Engineer: The target is a DUF433 domain-containing protein: MARRSCYAEAVEETMTDQSLLERITAQAEIMDGKPVVRGTRLTVPFLLGLLAHGATVDEILEEYEGLTREDIQACLLFASRSLEQTSFLPSVREAI
The starting binder is a nanobody, numbered sequentially along its chain: QVQLQESGGGLVQAGGSLRLSCAASGSTSRILTMGWYRQAPGKLRELVAAIPRGGSPIYADSVKGRFTISRDNAKNTVYLQMNSLKAEDTAVYYCNAVVPENGELTHYWGQGTQVTVSS

Structure prediction before any mutation:
């Protein structure tokens, strides 16, 4: 039986997450510090909005030269992590 | 830019039917979601139905089972079939389109069409 699978999975997810999140940057001189895909002026909210309104990943990649599928994945992960940090979400600690 | 023109509104008796149409013109190739909103006097504008490009329709609970949204992408037209109309459906109905422009999602609105349901 493979005993290392849980440990190895946790390490791989952490390193994968770091690699994806490095594709997202926020600099004051670019889109007023909004999170963008590195090297572009395309904001995370804008790209996720395209998906929400029915654009496919392939259509987005054709329209915005230089974007990759990993950039879209990075937008999704960034938004997921941002929701974990919001004060609007009740936590398990507050449920006591 | 996108222009929206609604048609098909009017006066109808309760229990009746109407079909609204909204034709989009201008820069229509980038339209994503199209939909219908309504506003009765003294109330906020509310979603009635929406249909994302390539996605499933979304309906307000108050119209489910009575209204059907559909879209003809070749004609850039969205339709609202309204059956079993009730007095509370009386409102101005507005067409809406969502368009990516300049790195943002822009909402375009029609002028509205009056639907009046009499008893």
């Amino acid at each position: 039986m493979a005993r290392r699978s849980c440990y190895a999975e946790a390490v791989e997810e952490t390193m994968t997450d770091q690699s994806l999140l490095e594709r997202i940057t926020a600099q004051a001189e670019i889109m007023d510090g909004k999170p963008v895909v590195r090297g572009t002026r395309l904001t995370v909210p804008f790209l996720l909005g395209l998906l929400a309104h029915g654009a496919t990943v392939d259509e987005i990649l054709e329209e915005y030269e230089g974007l990759t599928r990993e950039d879209i994945q990075a937008c999704l992960l960034f938004a997921s992590r941002s929701l974990e940090q919001t004060s609007f979400l009740p936590s398990v600690r507050e449920a006591i | 830019q996108v222009q929206l023109q609604e048609s098909g509104g009017g006066l109808v008796q309760a229990g009746g039917s109407l079909r609204l149409s909204c034709a989009a013109s201008g820069s229509t190739s980038r339209i994503l979601t199209m939909g219908w909103y309504r506003q009765a006097p003294g109330k906020l504008r509310e979603l009635v139905a929406a249909i994302p490009r390539g996605g499933s329709p979304i309906y307000a609970d108050s119209v489910k089972g009575r209204f059907t949204i559909s879209r003809d992408n070749a004609k850039n037209t969205v339709y609202l079939q309204m059956n079993s109309l009730k007095a509370e459906d009386t409102a101005v109905y507005y067409c809406n389109a969502v368009v990516p422009e300049n790195g943002e999602l822009t909402h375009y609105w029609g002028q509205g069409t009056q639907v009046t349901v009499s008893s």
How does it sit?

Analyst: Every structure and binding effect here is computed, not measured. Binder Leu32, Thr33, Pro52 and Val98 surround target His53, which hydrogen-bonds to binder Thr33 and the backbone of binder Arg53. Binder Arg30 and Arg53 form salt bridges with target Glu63 and Glu59, respectively. In CDR3, Pro100 and Leu105 lie against the target helix bearing Phe46, Gly49 and Leu50.

Engineer: Are G54H, N102D and L105F together likely to harm binding?

Analyst: No, they are predicted to help, and this design becomes the parent. Binder Leu105 touches only target Gly49, whereas the broader Phe105 also covers Phe46, Leu50 and His53. Binder Gly54 has no lasting contact, but His54 hydrogen-bonds to target Glu59 and the target Gly54 backbone. Binder Asp102 finds no partner, so the two rings probably supply the gain, though neither is isolated.

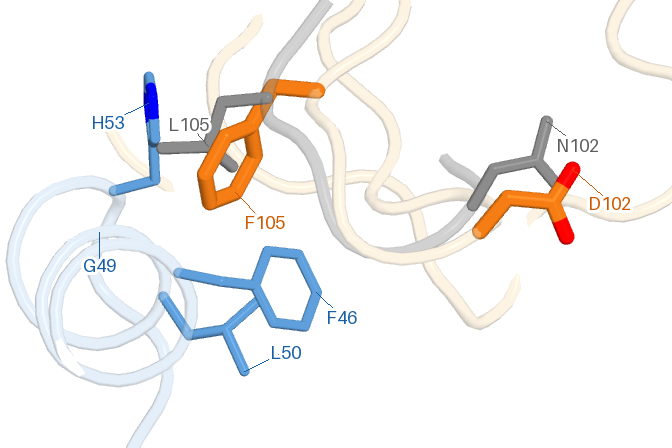
L105F and N102D, with old side chains gray, new ones orange, and target Phe46, Gly49, Leu50 and His53 blue. Dashes in these pictures mark polar contacts in a single prediction; the text counts only contacts that most of the models share.

Engineer: Any binding penalty from E104D with F105L?

Analyst: Yes, a large predicted penalty. Binder residue 104 only grazes target Phe46 either way, while Leu105 gives up target Leu50 and His53. Lost helix coverage seems the likelier cause.

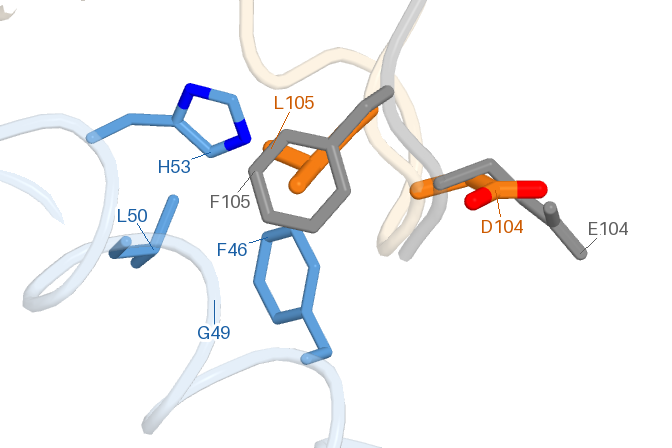
F105L and E104D, with target Phe46, Gly49, Leu50 and His53.

Engineer: Would one anticipate weaker binding than the parent's from H54K with F105L?

Analyst: Yes, much weaker binding is expected. Binder Lys54 loses histidine's hydrogen bonds to target Gly54 and Glu59, and Leu105 again covers less helix. Both may contribute.

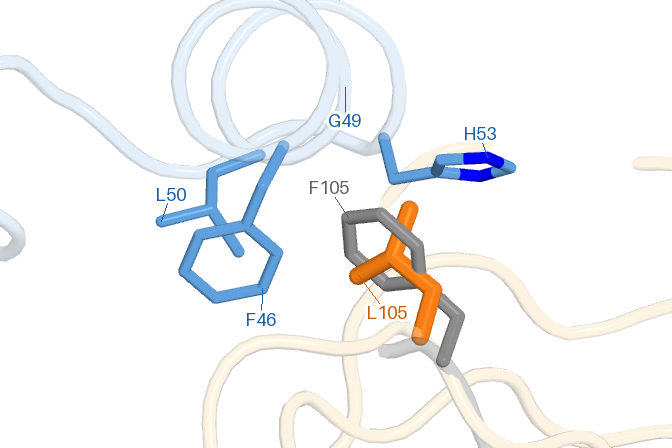
F105L, with target Phe46, Gly49, Leu50 and His53.

Engineer: Choose a label for R53L with G103V: beneficial, detrimental or neutral.

Analyst: Beneficial, by prediction, making this the new parent. Binder Gly103 merely brushes target Phe46, while Val103 nestles against Met31, Leu42 and Phe46. Binder Asp102 gains a salt bridge to target Arg41. These gains plausibly outweigh binder residue 53 losing its bridge to target Glu59, especially as leucine keeps the backbone bond.

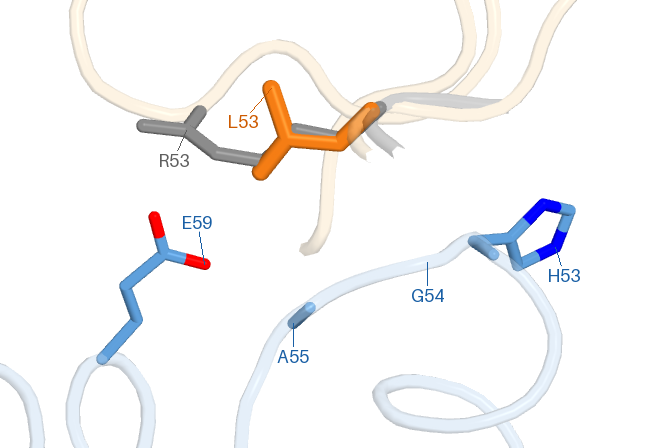
R53L, with target His53, Gly54, Ala55 and Glu59.

Engineer: Is H54Q with V103W likely to be harmful?

Analyst: Yes, it is modelled as very harmful. Binder Gln54 loses target Thr56 and Glu59. Binder Trp103 trades target Met31 and Phe46 for Tyr64, and the bridge to target Arg41 disappears. Tryptophan may be too bulky for valine's patch.

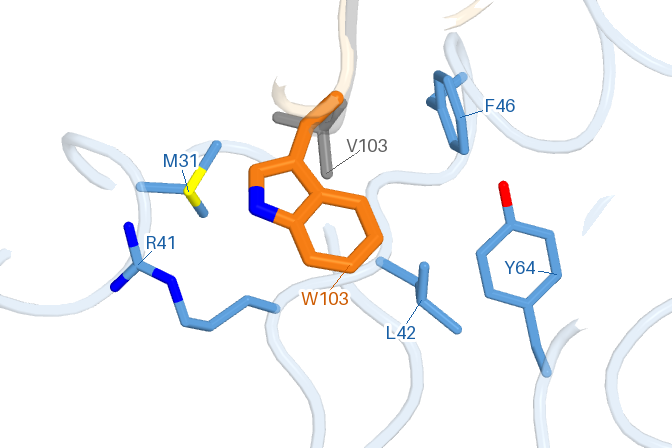
V103W, with target Met31, Arg41, Leu42, Phe46 and Tyr64.

Engineer: Do P52E and L53E carry a penalty?

Analyst: Yes, a heavy one is predicted. Binder Glu52 rests against target His53, but binder Glu53 loses the backbone bond there and sits near target Glu59. Repulsion may displace the loop, since binder His54 loses its backbone bond too.

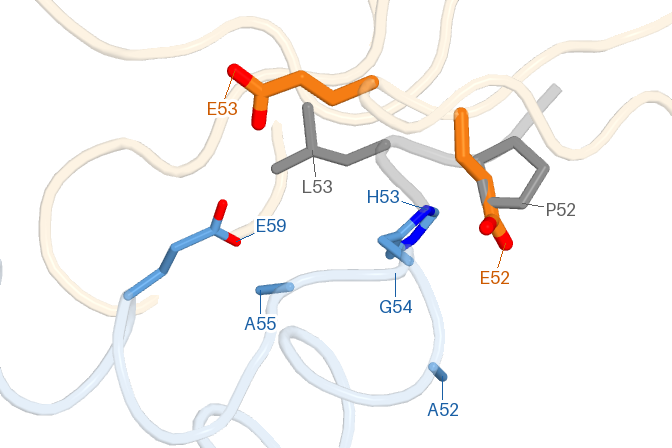
L53E and P52E, with target Ala52, His53, Gly54, Ala55 and Glu59.

Engineer: Should a design with R30K, L32P and V98D bind less well than the parent?

Analyst: Yes, far weaker binding is expected. In the parent, Arg30 pairs with target Glu63, while Leu32 and Val98 flank target His53. This design cannot be placed reliably, so loop distortion by proline or burial of aspartate's charge is only conjecture.

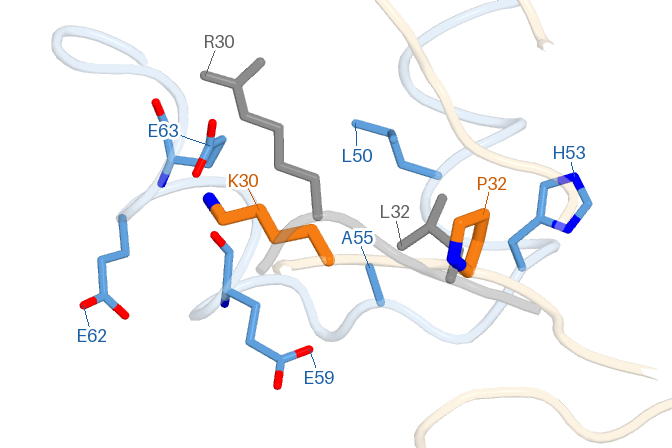
L32P and R30K overlaid on the parent's pose, with target Leu50, His53, Ala55, Glu59, Glu62 and Glu63.

Engineer: Beneficial, detrimental or neutral: L53I with P100R?

Analyst: Strongly detrimental, as computed. Binder Ile53 keeps leucine's contacts, and Arg100 keeps proline's while adding bonds to target Glu63 and Tyr64. However, binder His54 loses its backbone bond and Val103 leaves target Phe46. The new polar contacts may come at the expense of fit elsewhere.

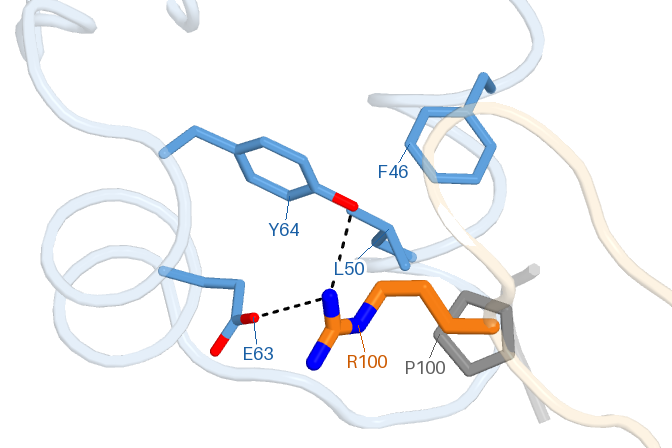
P100R, with target Phe46, Leu50, Glu63 and Tyr64.

Engineer: Are H54N and D102Q likely to hurt?

Analyst: Yes, they are predicted to weaken binding. Binder Asn54 still hydrogen-bonds to target Gly54 and Glu59 but lacks histidine's packing, and uncharged binder Gln102 loses the salt bridge to target Arg41. Either loss could matter.

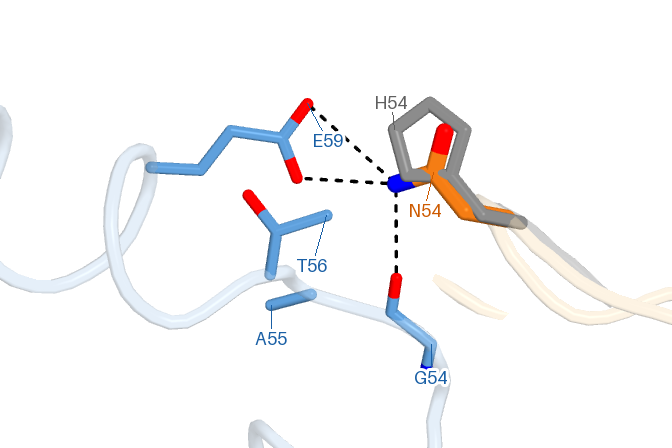
H54N, with target Gly54, Ala55, Thr56 and Glu59.

Engineer: Any penalty from T33Y with F105N?

Analyst: Yes, a severe predicted one, with no dependable pose to interpret. Tyrosine might crowd target His53 where binder Thr33 hydrogen-bonds, and small, polar asparagine seems a poor substitute for a ring against the helix.

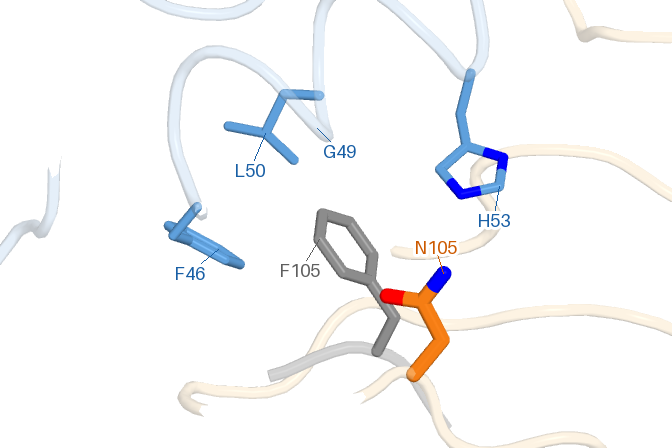
F105N overlaid on the parent's pose, with target Phe46, Gly49, Leu50 and His53.

Engineer: Would you anticipate weaker binding from L53F, H54F and F105M?

Analyst: Yes, I would expect it to be much weaker. Binder Met105 reaches the same residues as phenylalanine. But binder Phe54 loses the hydrogen bonds to target Gly54 and Glu59, and binder Phe53 no longer rests on that glycine. This suggests a cost in CDR2, without clearing methionine.

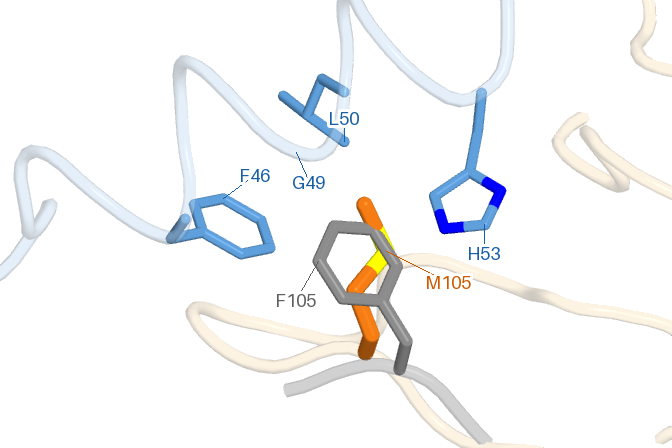
F105M, with target Phe46, Gly49, Leu50 and His53.

Engineer: Which label fits L53I with E104G?

Analyst: Detrimental, by a wide predicted margin. Both positions keep their contacts, yet the binder loses His54's backbone bond, Asp102's salt bridge and Val103's contact with target Leu42. Glycine may loosen CDR3, or branched isoleucine may shift CDR2, as both L53I designs lose that backbone bond.

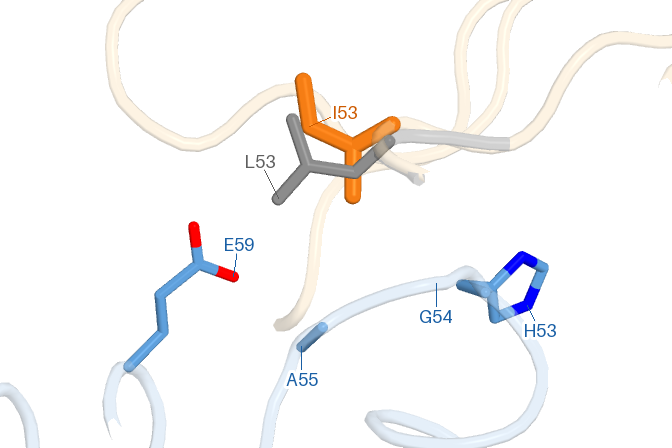
L53I, with target His53, Gly54, Ala55 and Glu59.

Engineer: Is T28S with I58N likely to harm binding?

Analyst: No, a benefit is predicted, and this becomes the parent. Neither old residue has a steady contact; binder Ser28 just grazes target Glu63, and Asn58 remains unengaged. Binder Arg30 gains a salt bridge and a hydrogen bond with target Glu59. The effect may be indirect, since the mutations' own contacts don't explain it.

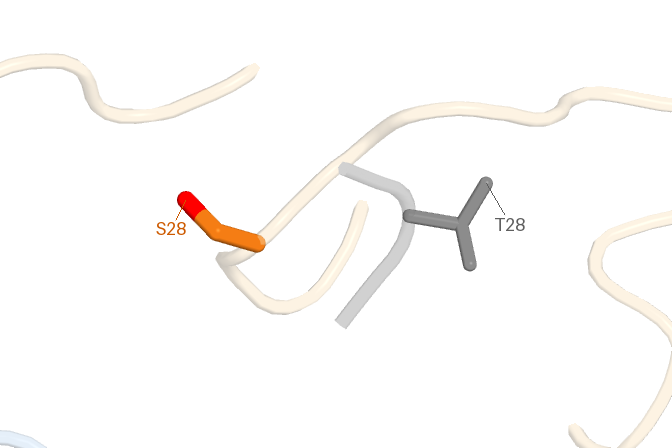
T28S, with the earlier binder overlaid on the new pose and no target residue near enough to draw.

Engineer: Is there a penalty for P52A with V103L?

Analyst: Yes, a penalty is predicted. Binder Ala52 meets target His53 more fully than proline does, and binder Leu103 swaps target Leu42 for Met31. Meanwhile, the backbone bond to target Gly54 and the bridge to target Arg41 vanish, suggesting both loops shift.

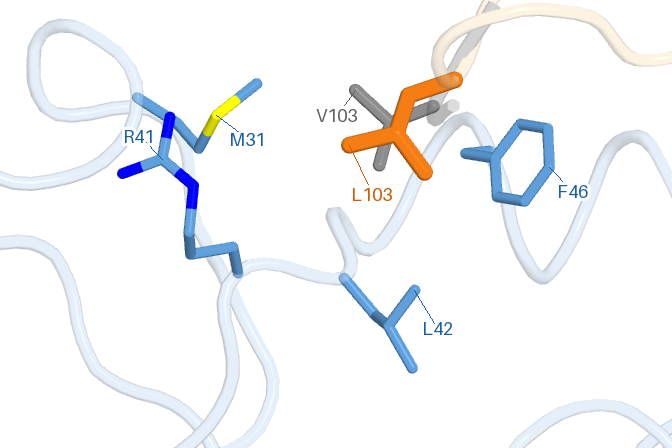
V103L, with target Met31, Arg41, Leu42 and Phe46.

Engineer: Would one expect P52S with F105L to bind less well than the parent?

Analyst: Yes, far less well, by prediction. Binder Ser52 stays as peripheral as proline, but Leu105 again loses target Leu50 and His53, and binder Arg30 loses its bridge to target Glu63. The recurring pattern implicates F105L, although it never appears alone.

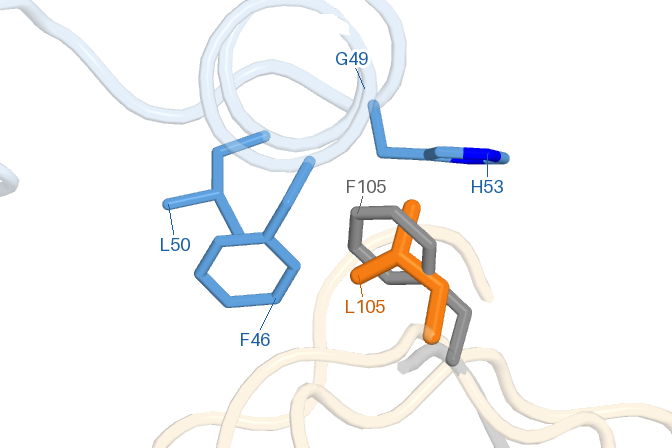
F105L, with target Phe46, Gly49, Leu50 and His53.

Engineer: How would you label L32Q with T33K?

Analyst: Strongly detrimental in the predictions, with no trustworthy pose. The parent's Leu32 leans on target His53 and its Thr33 hydrogen-bonds to it. Longer polar side chains may not suit that close fit.

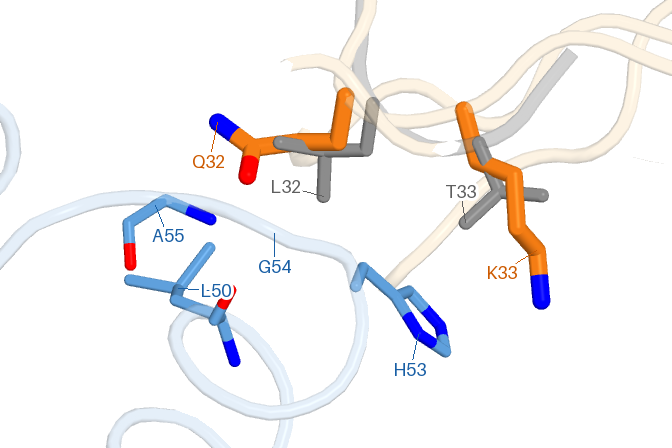
L32Q and T33K, with target Leu50, His53, Gly54 and Ala55.

Engineer: Which design is best overall?

Analyst: The one carrying T28S, R53L, G54H, I58N, N102D, G103V and L105F. Its interface is confidently modelled, and it is predicted to bind far better than the start: QVQLQESGGGLVQAGGSLRLSCAASGSSSRILTMGWYRQAPGKLRELVAAIPLHGSPNYADSVKGRFTISRDNAKNTVYLQMNSLKAEDTAVYYCNAVVPEDVEFTHYWGQGTQVTVSS

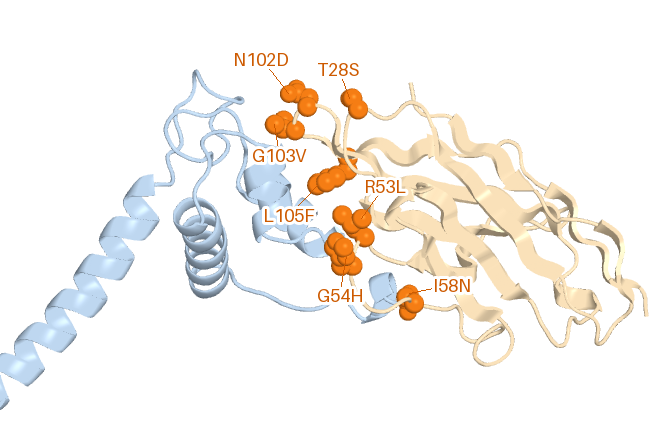
The final complex, with the target pale blue, the binder pale orange and side chains that differ from the start as orange spheres.

Engineer: What does this target want from a binder?

Analyst: The mutations come in groups, so individual preferences are inferred. The predictions favor hydrophobic cover around target Phe46, from binder Pro100, a compact valine at 103 and an aromatic ring at 105. They favor enclosing target His53 with binder Leu32, Thr33 and Val98, and keeping the backbone bonds from binder Leu53 and His54, whose ring offers both packing and hydrogen bonding. Complementary charges complete the interface: binder Arg30 against target Glu59, Glu62 and Glu63, and binder Asp102 against target Arg41.

On the binder, they disfavor acid at 53, extra bulk at 33 or 103, leucine or asparagine at 105, and mutations that add local contacts while breaking CDR2's backbone bonds to the target.